# Minibinder interactions with a flatworm CDK2-associated protein

The target was cyclin-dependent kinase 2-associated protein from Platyhelminthes.

Target sequence: MTQNTSIPVSYPMMPPIDDLNKYAHLLQVIEEMGRDIKPTYANNKNAAERLKKNIHTARILVRECVSELERVMKA

Starting binder: EEEEEEEEEEEEEEEEGGSSSSRRLSLRRLIKKMARKIARKFGKLFYRFMRNSKKSSRAVEFAEEFEELRGLIQKMEKMLKNQ

Modelled complex:
Amino acid sequence: MTQNTSIPVSYPMMPPIDDLNKYAHLLQVIEEMGRDIKPTYANNKNAAERLKKNIHTARILVRECVSELERVMKA
Amino acid sequence: EEEEEEEEEEEEEEEEGGSSSSRRLSLRRLIKKMARKIARKFGKLFYRFMRNSKKSSRAVEFAEEFEELRGLIQKMEKMLKNQ
Repeated sequence: MTQNTSIPVSYPMMPPIDDLNKYAHLLQVIEEMGRDIKPTYANNKNAAERLKKNIHTARILVRECVSELERVMKA
Repeated sequence: EEEEEEEEEEEEEEEEGGSSSSRRLSLRRLIKKMARKIARKFGKLFYRFMRNSKKSSRAVEFAEEFEELRGLIQKMEKMLKNQ
């Protein structure tokens, strides 16, 4: 009986997995930023560029996360 | 001084033999939990970064972007409190 119970449900898929991925991605970006702080202070050029890029990415992700949170929390 | 606060548990298992609709609620709770974790970790990161920014002119370059990001994170925190 390998017939699974893959759930063929059609419930409202908001928020979808994509929304959850944004939060996970943001968390990962924040952790990377933490790792790049010391090298950036030590003038590691790659770490500084990565930190700048990650800050920018985090700003975008937070705006998206806020937007999704509004949708999720509306009754 | 040993402030050895273990990051307590993480394994939370739940068997919800109820209805499938409960999964949507669990996803909503997970999103809120992740958002709170993000805000907390960012707050710690922000403090560490800003404490050292005065000693490095490069860190000053990042300070404005960090403050802007913090403003967005605080907006998210406010929404989480309005549950």

All structures and binding outcomes described here came from computation, and none was measured.

## Contacts along both binder helices

Trial 1 changed R to A at position 28, R to H at position 58 and I to P at position 73, and scored far below its parent, the starting design. The variant had no reliable modelled pose. In the parent, binder R28 and R58 had hydrogen-bonded to the target's M73 backbone and N43, respectively, and binder I73 had rested against target V62. Proline probably disrupted the second helix, although its effect was not isolated.

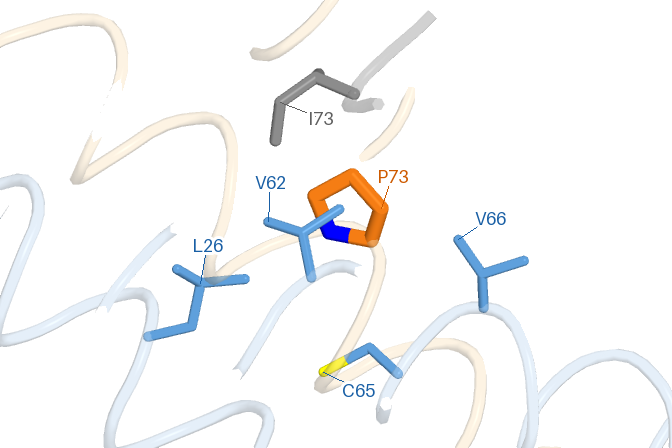
I to P at position 73, overlaid on the parent's pose near target L26, V62, C65 and V66, with the old side chain gray, the new one orange and target residues blue. These views use one predicted model apiece and draw its polar contacts as dashes; the text counts only contacts that most of the models share.

Trial 2 changed R to I at position 24, R to M at position 58 and L to I at position 72, and scored level with the parent. Binder position 24 made no lasting contact with either side chain. M58 replaced the hydrogen bond with packing against target T40 and A48, while I72 kept target V62 and R63 but lost R59. The starting design remained the parent.

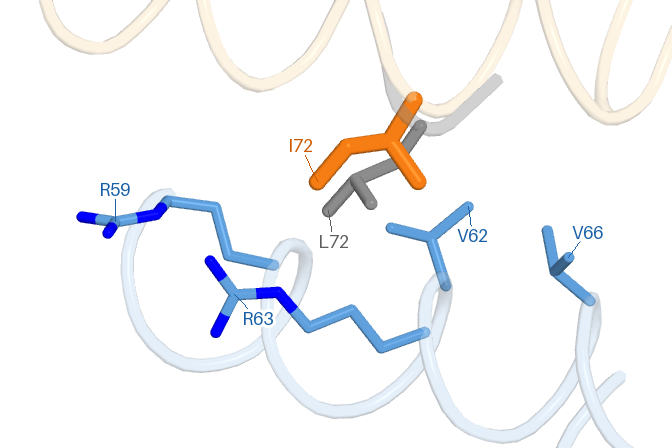
L to I at position 72, with target R59, V62, R63 and V66.

In trial 3, L to F at positions 27 and 30, with K to E at position 41, gave a comparable predicted binder and was not kept. In the first helix, position 27 moved from target P15 and L20 to V72, position 30 stayed on L20, and position 41 shifted from target L27 to I30. The larger rings appeared to rearrange the packing without improving it.

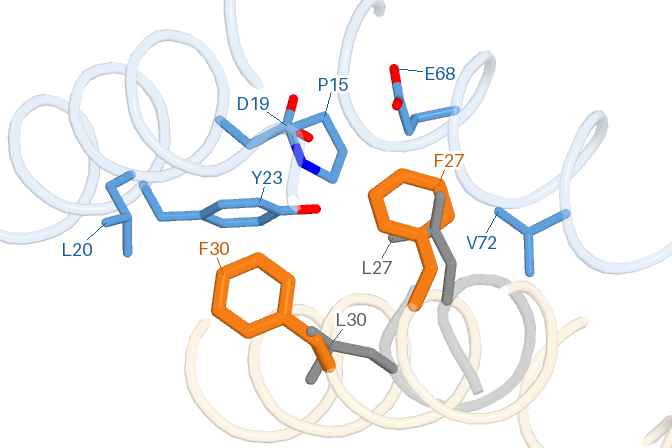
L to F at positions 27 and 30, with the parent overlaid on the new pose beside target P15, D19, L20, Y23, E68 and V72.

Trial 4 changed A to S at position 35, F to I at position 62 and M to L at position 79, and scored above the parent. Binder I62 kept target A48, L51 and K52 but gave up T40 and I55. L79 kept target L69 and E70 but lost V66, and position 35 remained peripheral. Elsewhere, binder I31 reached target E68 and L69, and binder S56 hydrogen-bonded to target N43. The smaller side chain at 62 may have let the helices settle differently, but no single change could be credited. This variant became the parent.

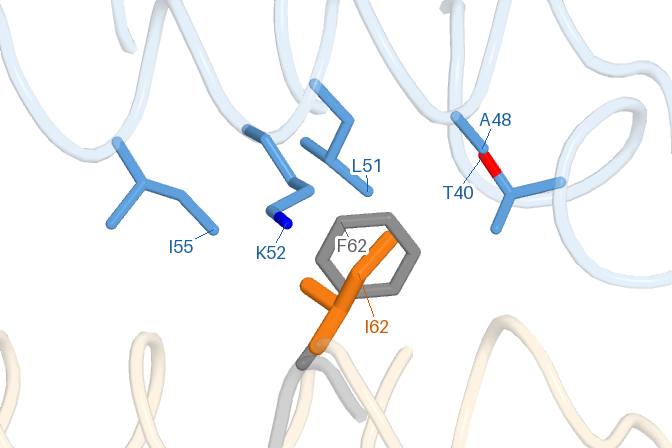
F to I at position 62, with target T40, A48, L51, K52 and I55.

Trial 5, K to R at position 41 and L to R at position 72, scored about the same as the new parent and was set aside. Where lysine had only grazed the target, binder R41 packed against L27 and formed a salt bridge with E31. Binder R72 kept leucine's contact with target V62 but brought positive charge close to R59 and R63. Attraction and repulsion may have cancelled.

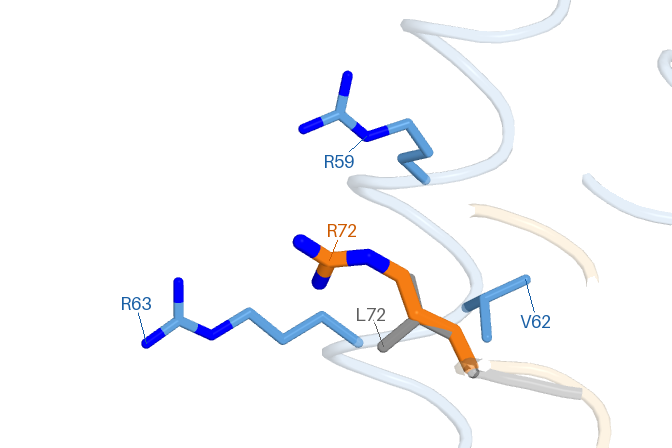
L to R at position 72, with target R59, V62 and R63.

Trial 6 changed S to A at position 56, L to F at position 69 and L to E at position 80, producing a far poorer predicted binder that was discarded. Binder A56 touched target Y41 but could not make serine's hydrogen bond to N43. F69 kept target A58, R59 and V62 but lost I55, and E80 largely withdrew from target L69, as did binder I31. A poorly fitting ring or a charge beside a nonpolar patch could each have contributed.

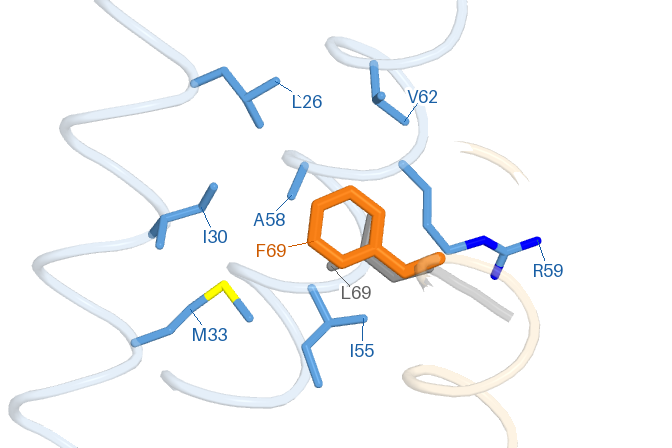
L to F at position 69, with target L26, I30, M33, I55, A58, R59 and V62.

## Termini and interface margins

Trial 7 changed E to S at position 14 and S to F at position 19, scored on a par with the parent and was not retained. Both positions lay in the binder's N-terminal loop and had no persistent target contact before or after. Binder S56 lost its hydrogen bond to target N43 here too, suggesting that this bond was dispensable.

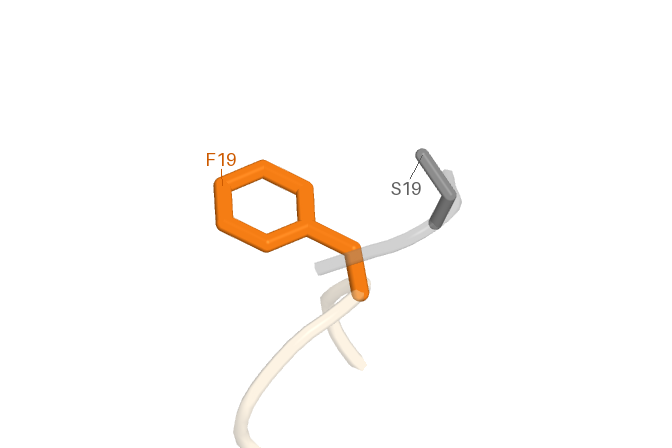
S to F at position 19, with the parent overlaid on the new pose and no target residue near enough to draw.

Trial 8 combined R to H at position 23, N to K at position 52 and Q to E at position 83, and was neither a better nor a poorer predicted binder. Binder position 23 stayed out of contact, and K52 lay against target Y41 as asparagine had. The C-terminal residue lost its contact with target M73, apparently at little cost. The parent was unchanged.

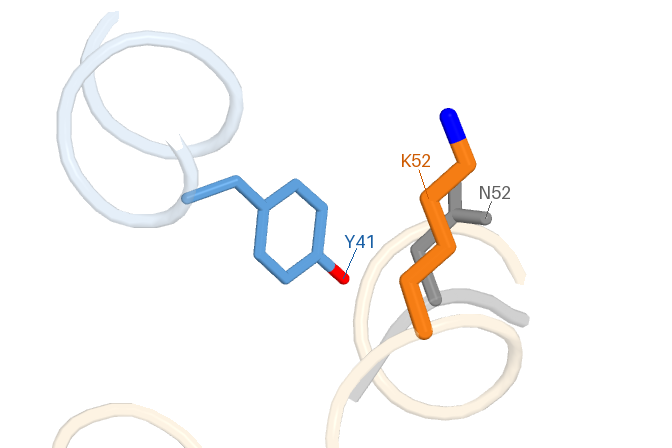
N to K at position 52, with target Y41.

In trial 9, E to K at position 14, M to Q at position 34 and Q to N at position 83 again scored level with the parent and were dropped. Binder K14 remained away from the target, and N83 preserved the contact with target M73. Q34 kept target Y23 but lost A24, so a polar side chain of methionine's length seemed tolerable there.

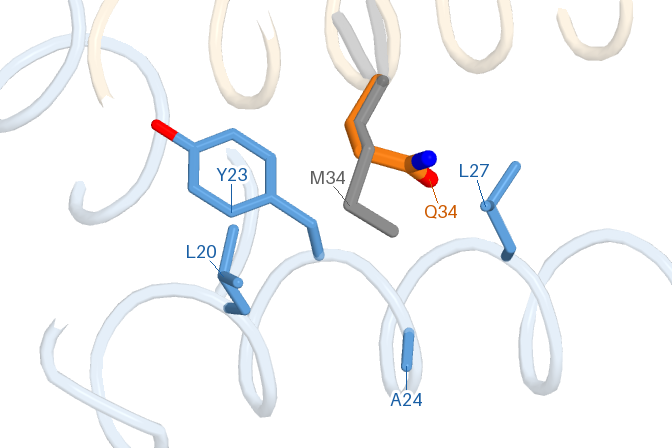
M to Q at position 34, with target L20, Y23, A24 and L27.

Trial 10 changed K to D at position 37 and L to F at position 79, and gave a similar predicted binder, which was not kept. The short aspartate scarcely reached target L27, where lysine's longer chain had packed. Binder F79 added target M73 to the existing contacts with L69 and E70, so a loss at one site may have offset a gain at the other.

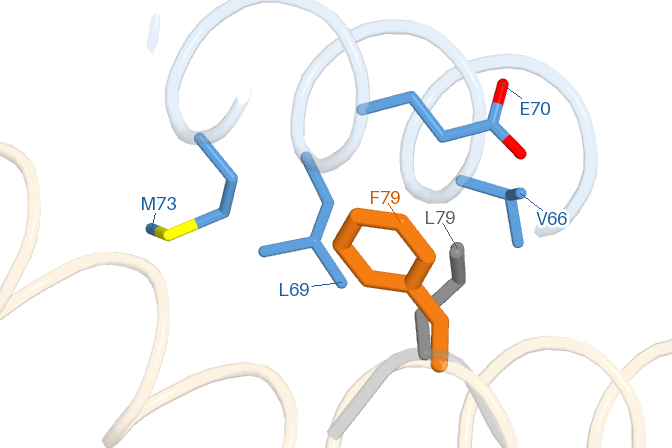
L to F at position 79, with target V66, L69, E70 and M73.

## The second helix and the target's C-terminal helix

Trial 11, S to N at position 57 and L to W at position 72, scored about even with the parent and was not adopted. Neither side chain at binder position 57 engaged the target. W72 kept target V62 and R63 and exchanged R59 for V66, so the site seemed to have room for a large ring without rewarding it.

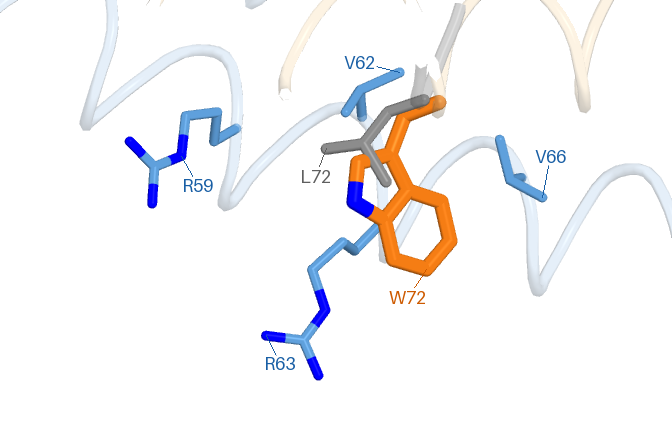
L to W at position 72, with target R59, V62, R63 and V66.

Trial 12 changed F to Y at position 66, E to D at position 68 and L to K at position 80, and scored far below the parent. Binder Y66 still contacted target M33, L51 and I55, and D68 kept the salt bridge to R59, while K80 lost most of leucine's contact with target L69. These contacts did not explain so large a drop. Burying a hydroxyl among nonpolar residues was one possible cost, and a charge at position 80 was another. The variant was discarded.

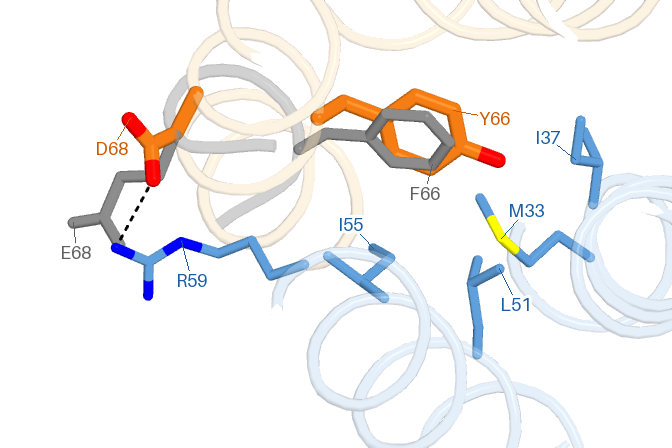
F to Y at position 66 and E to D at position 68, with target M33, I37, L51, I55 and R59.

## Around target Y41 and L69

Trial 13 changed R to E at position 48 and L to A at position 80, and yielded a better predicted binder. Binder R48 had touched target I37 and made a backbone hydrogen bond with Y41. E48 packed against both and also hydrogen-bonded to Y41, and its charge may have suited the nearby target K38. A80 made little contact with target L69, suggesting that reduced packing there did not alone explain trials 6 and 12. In the first helix, binder I38 gained target I30 and binder F42 gained M33. Both changes were carried forward.

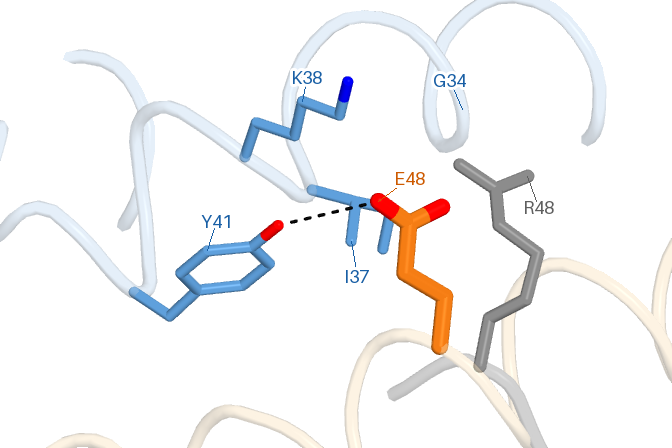
R to E at position 48, with target G34, I37, K38 and Y41.

Trial 14 changed L to A at position 30, L to F at position 72 and A to L at position 80, scored below this parent and was dropped. Binder A30 still touched target L20, with less nonpolar surface to offer. F72 lost target R59, as isoleucine and tryptophan had without an evident penalty. L80 regained target L69, but binder F42, L69 and M76 lost target M33, I55 and Y23, respectively. Looser packing across the interface may therefore have outweighed the restored contact.

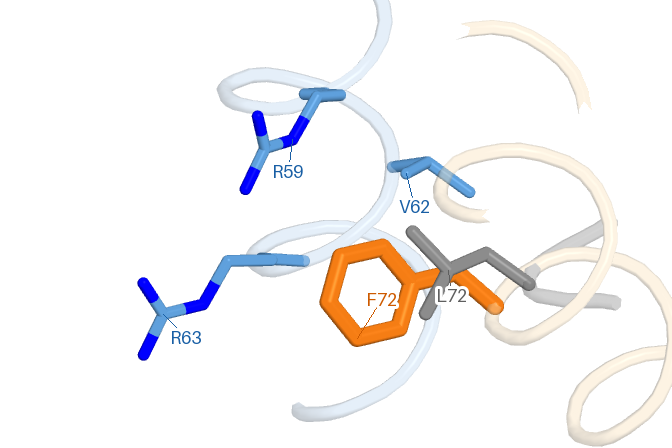
L to F at position 72, with target R59, V62 and R63.

## Polar positions flanking the core

Trial 15, N to V at position 52 and E to H at position 65, gave a poorer predicted binder and was not kept. Binder V52 stayed on target Y41, and H65 kept target I55 while adding a hydrogen bond to R59. Binder L45, however, lost target I37. Removing a negative charge near target K52 and R59 may have cost more than the new bond supplied.

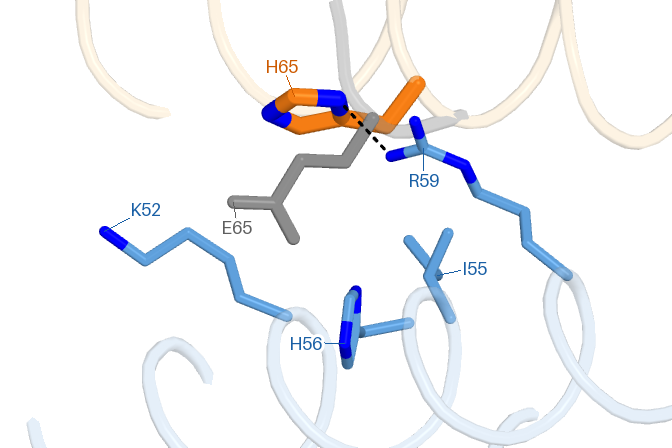
E to H at position 65, with target K52, I55, H56 and R59.

Trial 16 changed K to D at position 41, A to N at position 59 and E to S at position 64, and scored above the parent. Binder D41 only skimmed target L27 and I30, whereas lysine had packed against L27. Position 59 went from no stable contact to brushing target T40, and position 64 stayed clear of the target. The contacts did not account for the gain. All three changes were retained.

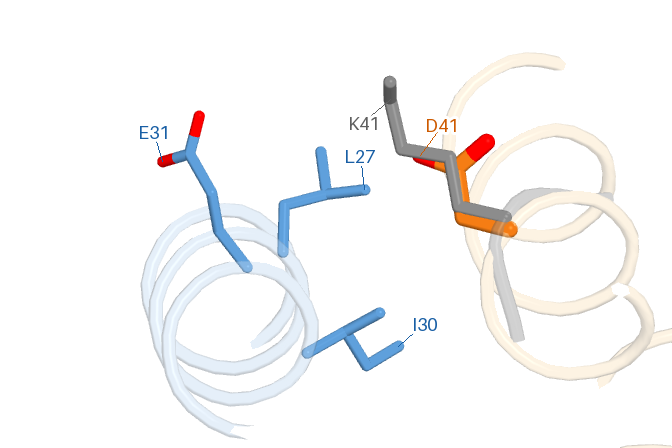
K to D at position 41, with target L27, I30 and E31.

## The resulting interface

The best design combined the changes from trials 4, 13 and 16. It scored far above the start, and its interface was predicted with confidence.

Final binder: EEEEEEEEEEEEEEEEGGSSSSRRLSLRRLIKKMSRKIARDFGKLFYEFMRNSKKSSRNVEIASEFEELRGLIQKMEKLAKNQ

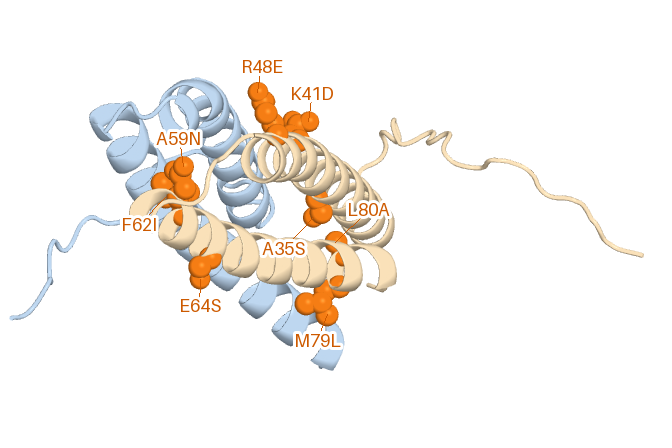
The final complex, with the target pale blue, the binder pale orange and side chains that differ from the start shown as orange spheres.

The predictions favored two intact helices presenting mostly nonpolar faces. In the first, binder L27, L30, I31, M34, I38, F42, L45 and F49 covered the target from L20 to T40, while E48 and N52 met Y41. In the second, binder F66 lay against target M33, I37, L51 and I55, and binder L69, L72, I73, M76 and L79 continued along the target helix to M73. Several of these residues were never varied, so their importance was inferred from contacts alone.

Along the edge, the models favored glutamates at binder positions 61, 65 and 68, near target K52 and R59, and binder K75 opposite target E70. Isoleucine at 62, glutamate at 48 and alanine at 80 belonged to improved combinations, while larger rings at 27, 30, 72 and 79 brought no evident benefit. The predictions argued most strongly against combinations containing proline at 73, tyrosine at 66, phenylalanine at 69 or a charge at 80, although none of these was tested alone.